Interviewer: The target is UPF0235 protein AMJ83_07350, from Bacteria division WOR-3, with the sequence: MYLRIRVVPRSKQTEIKELAHNHLRVRVLSPPTDNRANKELVAILARYYNKPESSISIKKGLKSRDKLVEIQD

The starting nanobody, numbered sequentially along its chain, is: DVQLVESGGGLVQPGGSLRLSCAASGRTFSRYAMGWFRQAPGKEREFVVAISTDGSTEDAVSLEGRFTISRDNAKNTVYLQINSLRPEDTAVYYCASGFIFRGASGSFQLIILYWGQGTLVTVSS

Structure prediction before any mutation:
């Protein structure tokens, strides 16, 4: 399954907003540094989809707020 | 990590009021959205009310304002005020913490990271 993600860093709280089918805006607490925000994003998606973090990979946009994420079944 | 312990449950008469407390352990309490869920006998656990870190609240539409949530970040405590109690409010009430999901149509969901143990509220008929 593939997701399009818009990441909003430095948020006051974690939030997922569904923009359209498989297109999410994700507010994360971490600053916009790639590694911290990306790790937080994977943890949030794992919890929401009830999947292990190892099943989730950022395919495109590692350094961008607009990401393509794969969740393996 | 956060541990959540509810208290204040008990036996009450219809029309009465009750205040539940949820004590949280952990130094990051103020960074979580908090909420209350309940589970009546033979039913699925259902959402009651939530409060975000900025103090905004979301309640289940069917409860019509009888359930009020508040938080005291200095005490790491969340409260549930239940008014005009009815027999159908009989349930185990669970405190929860986590993060917010909003659907495209504006629907609300609290995605749970931590559950409390539950406290029983019984409304006598």
């Amino acid at each position: 399954m593939y997701l399009r993600i818009r990441v909003v860093p430095r948020s006051k709280q974690t939030e997922i907003k569904e923009l359209a089918h498989n297109h999410l805006r994700v507010r994360v607490l971490s600053p916009p540094t790639d590694n911290r925000a990306n790790k937080e994003l994977v943890a949030i998606l794992a919890r929401y989809y009830n999947k292990p973090e190892s099943s989730i990979s950022i395919k495109k946009g590692l350094k961008s707020r607009d990401k393509l994420v794969e969740i393996q079944d | 990590d956060v541990q959540l312990v509810e208290s204040g449950g008990g036996l009450v008469q219809p029309g009465g009021s009750l205040r539940l407390s949820c004590a949280a352990s952990g130094r990051t309490f103020s960074r979580y959205a908090m909420g209350w869920f309940r589970q009546a006998p033979g039913k699925e656990r259902e959402f009651v009310v939530a409060i975000s870190t900025d103090g905004s609240t979301e309640d289940a539409v069917s409860l019509e304002g009888r359930f009020t949530i508040s938080r005291d970040n200095a005490k790491n405590t969340v409260y549930l005020q239940i008014n005009s109690l009815r027999p159908e409010d009989t349930a185990v009430y669970y405190c929860a913490s986590g993060f917010i999901f909003r659907g495209a149509s504006g629907s609300f969901q609290l995605i749970i990271l931590y559950w409390g143990q539950g406290t029983l509220v019984t409304v006598s008929s």

Designer: All the structures and mutation effects here are inferred from computational predictions, not measured.

Interviewer: Does the nanobody mutant Ile111Leu outperform the starting design?

Designer: No, it is predicted to bind far worse. Ile111, in the binder's CDR3 loop, rests against Tyr48 on a target helix, and with leucine there is no reliable model of the complex. The two side chains are equal in size but branch differently, so shape may matter here. Ile111 stays.

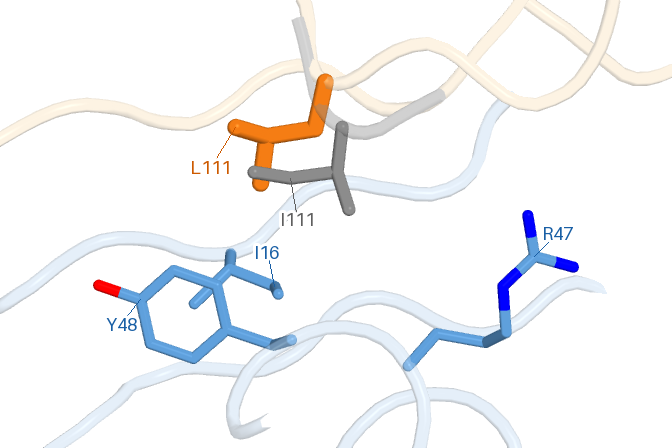
Ile111Leu, with the old side chain in gray, the new one in orange, and target Ile16, Arg47 and Tyr48 in blue. Dashes in these pictures mark polar contacts in a single prediction; some don't hold up in repeat predictions, and the text doesn't count them.

Interviewer: Should Phe99Gln+Gly103Asn go into affinity maturation?

Designer: No, the pair severely undermines predicted binding. In CDR3, Phe99 nestles against the target's Thr14, Ile16, Ile44 and Arg47, while the Gly103 backbone hydrogen-bonds to target Lys17. The mutant cannot be placed on the target with confidence. Polar glutamine may be a poor substitute for a ring lying against two isoleucines, but either mutation could be responsible.

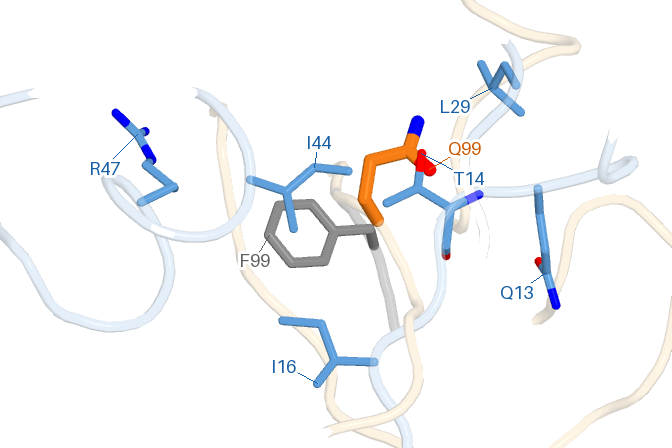
Phe99Gln, overlaid on the earlier design's pose, with target residues including Thr14, Ile16, Ile44 and Arg47.

Interviewer: What's the likely effect of Phe101Ile?

Designer: A large predicted loss in binding. Phe101 in CDR3 lies against the target's Ile16, Glu18 and Tyr48. Isoleucine keeps the position hydrophobic, so that property alone seems insufficient in this loop. With no dependable bound structure for the mutant, the cause remains unclear.

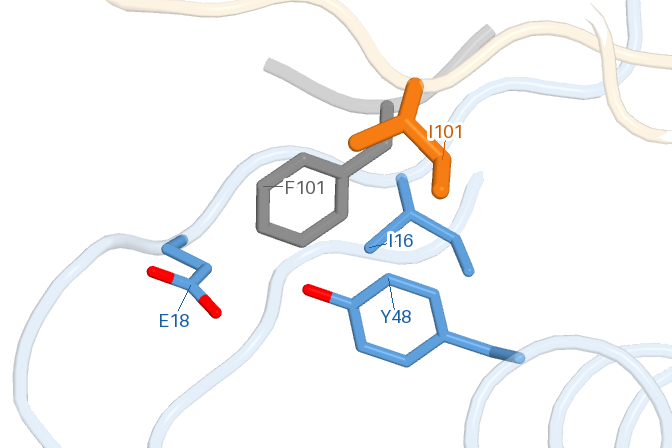
Phe101Ile beside target Ile16, Glu18 and Tyr48.

Interviewer: Is it fair to say that Arg102Trp outperforms the starting design?

Designer: Yes, it is predicted to bind far better. Arg102 in CDR3 forms a salt bridge with target Glu15, and its backbone pairs with that of Ile16 and Glu18 on a target strand. Tryptophan keeps the pairing, hydrogen-bonds to Glu15, and lies against both Glu15 and Lys17. Its broad ring plausibly covers the carbon-rich stems of those charged side chains.

That appears to outweigh losing the salt bridge, the backbone bonds from binder Thr53 and Ile100 to target Gln13 and Thr14 respectively, and Ile100's contact with Glu15. This mutant becomes the working design.

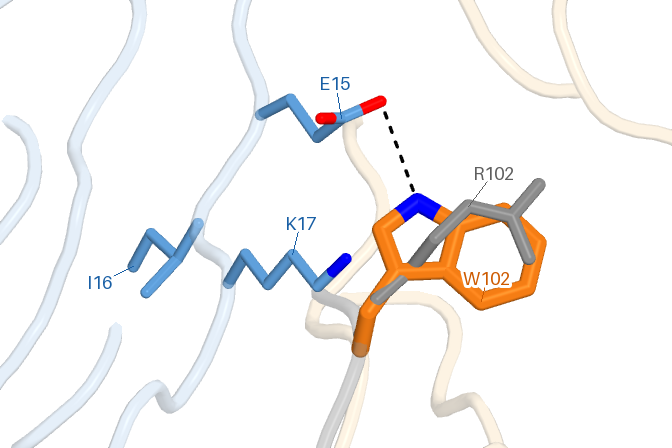
Arg102Trp with target Glu15, Ile16 and Lys17.

Interviewer: Should Arg31Lys+Leu113Arg be carried forward?

Designer: No, it is expected to weaken binding greatly. Arg31 in CDR1 contacts target Leu29, and Leu113 in CDR3 leans on target Arg47. The mutant has no trustworthy bound arrangement. An arginine at 113 could repel Arg47, although that cannot be separated from the effect of the lysine at 31.

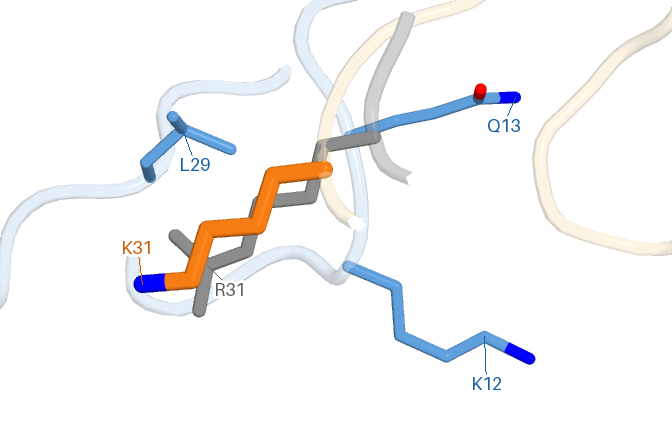
Arg31Lys with target Lys12, Gln13 and Leu29.

Interviewer: What would you expect from Ile112Val+Leu113Glu?

Designer: A loss in predicted binding, so the working design stands. The backbone of Ile112 in CDR3 hydrogen-bonds to target Arg47, and Leu113 sits against the same arginine. Both replacements only graze it, and the glutamate forms no salt bridge despite its opposite charge. Binder Thr53 regains its backbone bond to Gln13 and Ile100 its contact with Glu15, but these apparently do not compensate.

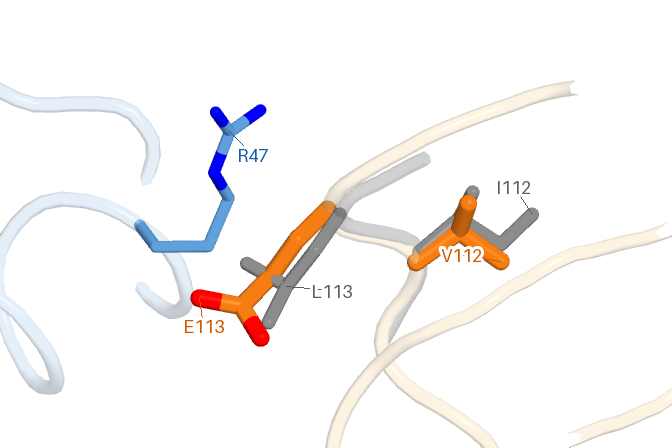
Ile112Val+Leu113Glu beside target Arg47.

Interviewer: Does Ile100Lys beat the working design?

Designer: No, its modelled binding falls far short. Ile100 in CDR3 pairs backbone to backbone with target Ile16. Lysine preserves that bond and touches target Glu15, without a salt bridge. Meanwhile Thr53 in CDR2 loses both its hydrogen bond and its packing with target Gln13, so the cost may arise partly in a different loop.

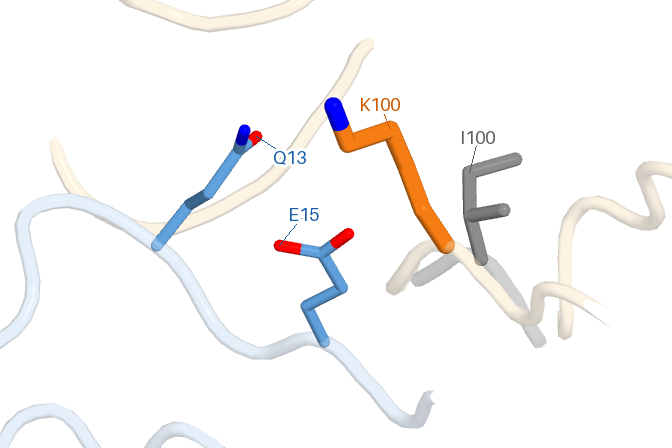
Ile100Lys with target Gln13 and Glu15.

Interviewer: Should Ile100Thr go into the working design?

Designer: No, it lowers this design's predicted binding. Threonine retains the backbone bond to target Ile16 and adds one to Thr14. Those contacts do not explain the loss, and they show that an extra hydrogen bond is no guarantee of improvement.

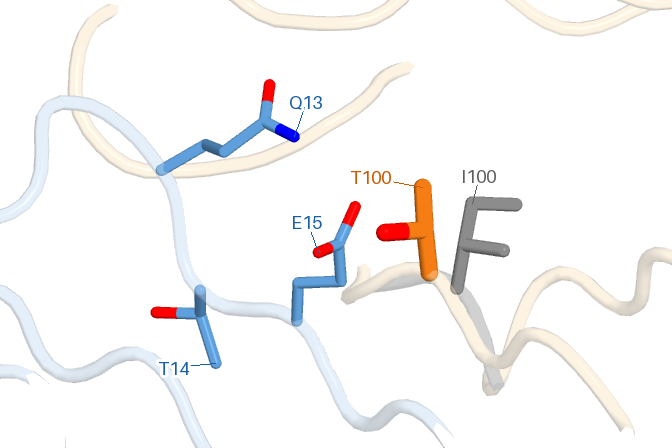
Ile100Thr with target Gln13, Thr14 and Glu15.

Interviewer: What's the likely effect of Leu113Glu alone?

Designer: Binding is predicted to weaken. As in the double mutant, close contact with target Arg47 dwindles to a glancing one, while binder Thr53 and Ile100 recover their contacts with Gln13 and Glu15. Leu113Glu is therefore enough to produce a loss without Ile112Val. I infer that leucine's nonpolar surface suits this arginine better than a nearby negative charge, and Leu113 stays.

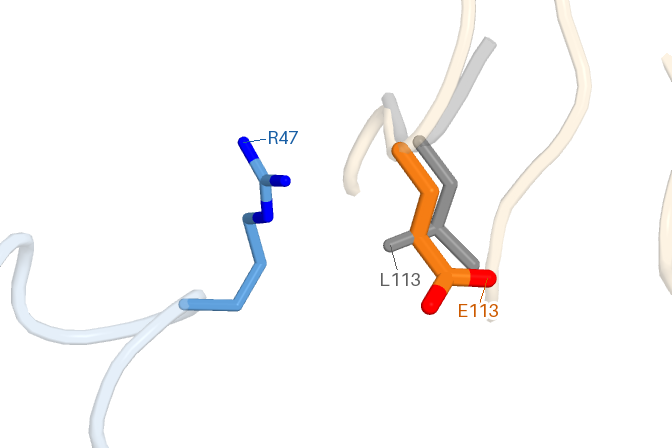
Leu113Glu beside target Arg47.

Interviewer: Does Phe101Val+Ala104Leu outperform the working design?

Designer: Yes, it is predicted to bind better. Val101 keeps the contacts with target Ile16 and Tyr48 but gives up Glu18. Further along CDR3, Ala104 touches Glu18 and makes a backbone hydrogen bond to it; leucine loses that bond but stretches across the target's Glu18, Leu19 and Ala20.

Wider coverage of the strand may account for the gain, though neither mutation is tested alone. Since isoleucine at 101 fares so poorly with Arg102 and Ala104 present, what fits there may depend on the neighbours. Both mutations join the working design.

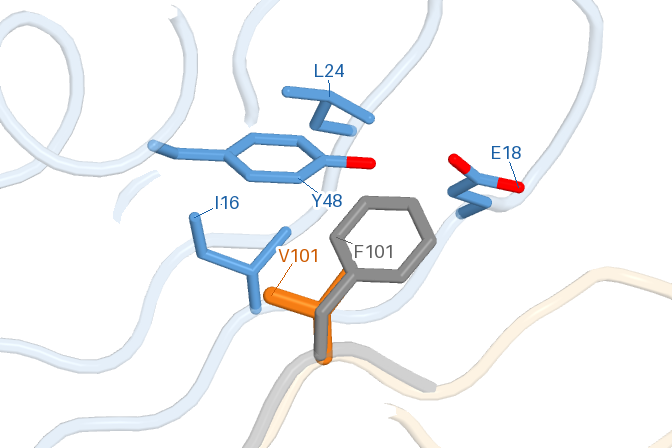
Phe101Val among target Ile16, Glu18, Leu24 and Tyr48.

Interviewer: Does Gly103Leu belong in affinity maturation?

Designer: It is optional, as predicted binding is about the same. In the working design, Gly103 only brushes target Glu18, and leucine makes similarly faint contact with Glu18 and Tyr48. Binder Leu104 gains a backbone bond to Glu18, with no evident benefit. The added side chain seems to find little to hold, and glycine is retained.

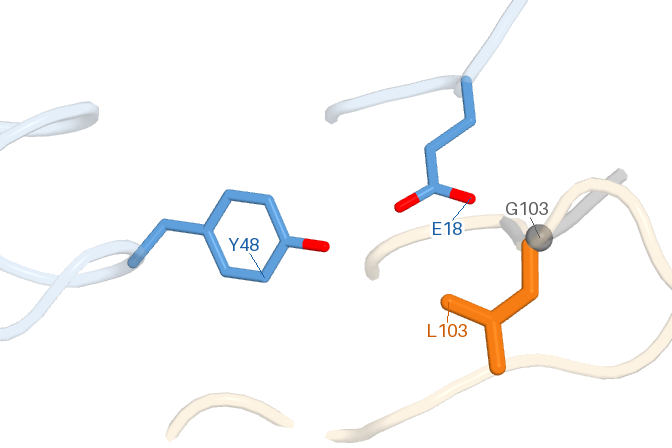
Gly103Leu with target Glu18 and Tyr48.

Interviewer: What is Thr53Ser likely to do?

Designer: It is expected to reduce binding. Thr53 hydrogen-bonds to Gln13 in a target loop and rests against it. Serine does both and adds a backbone bond, so the contacts offer no clear explanation. Threonine's extra methyl group might help steady the local shape, and it stays.

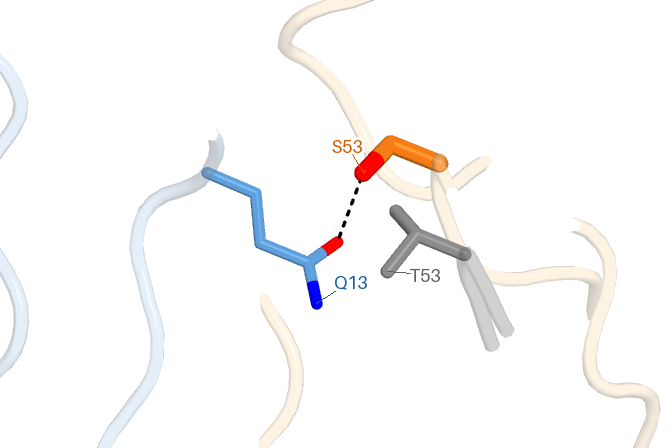
Thr53Ser beside target Gln13.

Interviewer: Is Phe99Thr+Trp102Leu an improvement on the working design?

Designer: No, it is predicted to bind far worse. Thr99 hydrogen-bonds to target Thr14 and touches Thr14 and Glu15, but loses phenylalanine's reach to Ile16, Ile44 and Arg47. Leu102 keeps the backbone pairing and the contacts with target Glu15 and Lys17, but lacks tryptophan's hydrogen bond to Glu15. Binder Leu104 gains a backbone bond to Glu18. Removing two aromatic rings probably sacrifices too much contact surface, though the share of each is unknown.

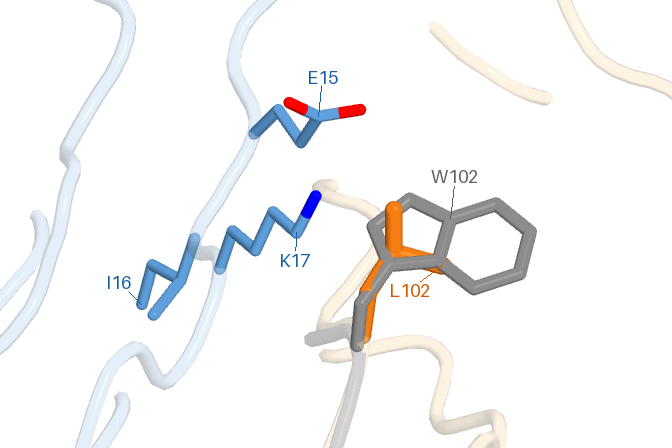
Trp102Leu with target Glu15, Ile16 and Lys17.

Interviewer: Should Trp102Lys+Leu113Asp be taken forward?

Designer: No, computed binding drops sharply. Lys102 forms a salt bridge with target Glu15 while keeping the backbone pairing and the contacts with Glu15 and Lys17. Asp113 replaces leucine's packing against target Arg47 with another salt bridge, and binder Leu104 again gains its backbone bond to Glu18.

Charged groups give up favorable interactions with water when they pair, and surface salt bridges often repay little of that cost. This would fit the earlier preferences for tryptophan over arginine at 102 and leucine over glutamate at 113, although these two mutations are not separated.

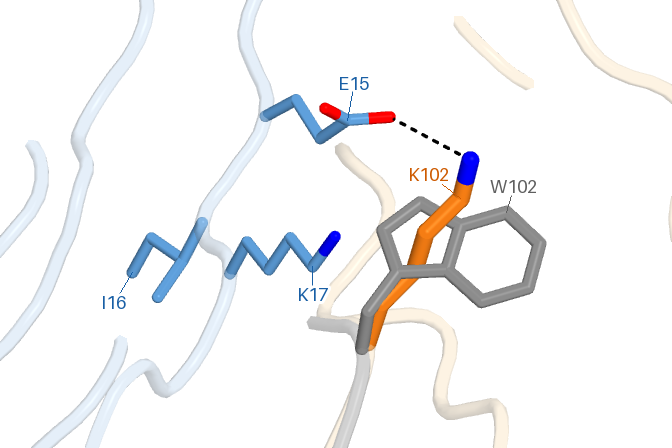
Trp102Lys with target Glu15, Ile16 and Lys17.

Interviewer: What's the likely effect of Ile100Phe+Leu104Glu?

Designer: A large loss in predicted binding, so neither is kept. Phe100 makes the same backbone bond to target Ile16 as isoleucine. Glu104, however, scarcely reaches the target's Glu18, Leu19 and Ala20, which leucine covers. Lost packing and repulsion from Glu18 are plausible causes, but the bulkier residue at 100 may also contribute.

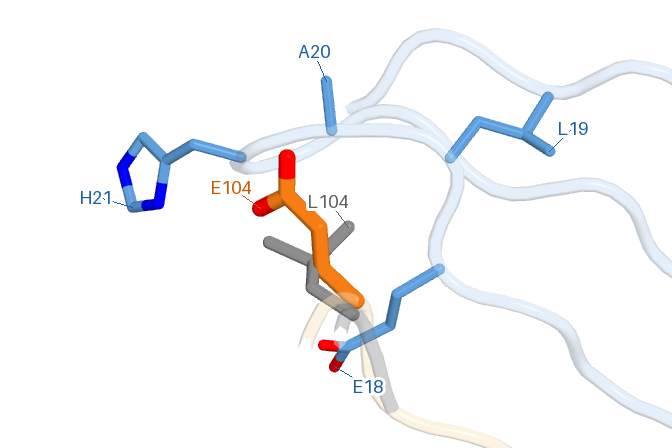
Leu104Glu with target Glu18, Leu19, Ala20 and His21.

Interviewer: With Val101 and Leu104 now present, does Ile100Thr outperform the working design?

Designer: Yes, here it is predicted to bind better, and it is kept. Isoleucine and threonine both make the backbone bond to target Ile16, so the contacts do not reveal why. The same mutation is unfavorable alongside Phe101 and Ala104, which suggests that its effect depends on the rest of the loop. A rejected mutation can deserve another look once its neighbours change.

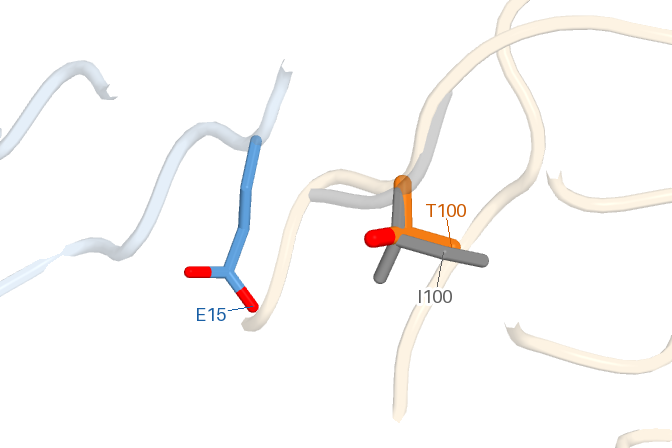
Ile100Thr beside target Glu15.

Interviewer: Which design comes out best overall?

Designer: The one carrying Ile100Thr+Phe101Val+Arg102Trp+Ala104Leu. It is predicted to bind far better than the starting nanobody, and its interface is modelled with confidence. Its sequence is: DVQLVESGGGLVQPGGSLRLSCAASGRTFSRYAMGWFRQAPGKEREFVVAISTDGSTEDAVSLEGRFTISRDNAKNTVYLQINSLRPEDTAVYYCASGFTVWGLSGSFQLIILYWGQGTLVTVSS

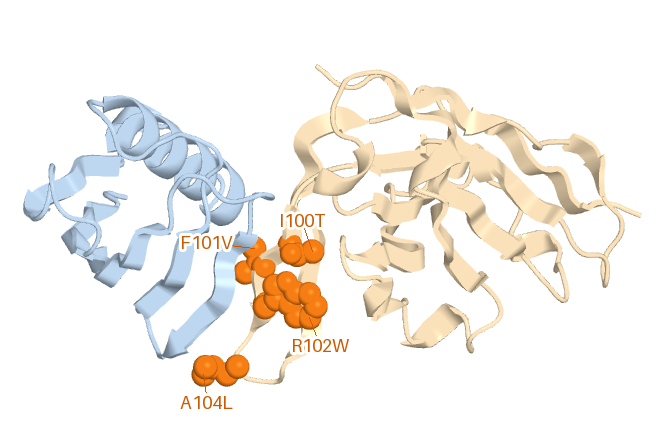
The whole final complex, with the target in pale blue, the binder in pale orange and the side chains of Ile100Thr+Phe101Val+Arg102Trp+Ala104Leu as orange spheres.

Interviewer: So what does this target want from a binder?

Designer: The predictions favor a CDR3 that pairs its backbone with the target's strand, through binder positions 100 and 102, and covers the nearby surface with aromatic and aliphatic side chains. Tryptophan at 102 is the clearest single gain, lying over target Glu15 and Lys17 while still offering a hydrogen bond. Phe99 spans the strand and helix at target Ile16 and Ile44. Val101 and Leu104 are favored as a pair, the first against target Ile16 and Tyr48, the second against Glu18 and Leu19. Threonine at 100 is favored only with that pair in place.

At the target's helix, the predictions favor keeping Ile111 against Arg47 and Tyr48, along with Ile112's backbone bond and Leu113's nonpolar contact to Arg47. Outside CDR3, threonine is preferred to serine at 53, against target Gln13, and Arg31 rests on target Lys12, though its contribution is never isolated.

They disfavor trading these packing side chains for charged ones. Every mutant that introduces a charge at binder position 100, 102, 104 or 113 has weaker predicted binding, even when salt bridges form. Extra bulk at 103 brings no evident benefit, and even a swap as mild as isoleucine to leucine at 111 can be very costly.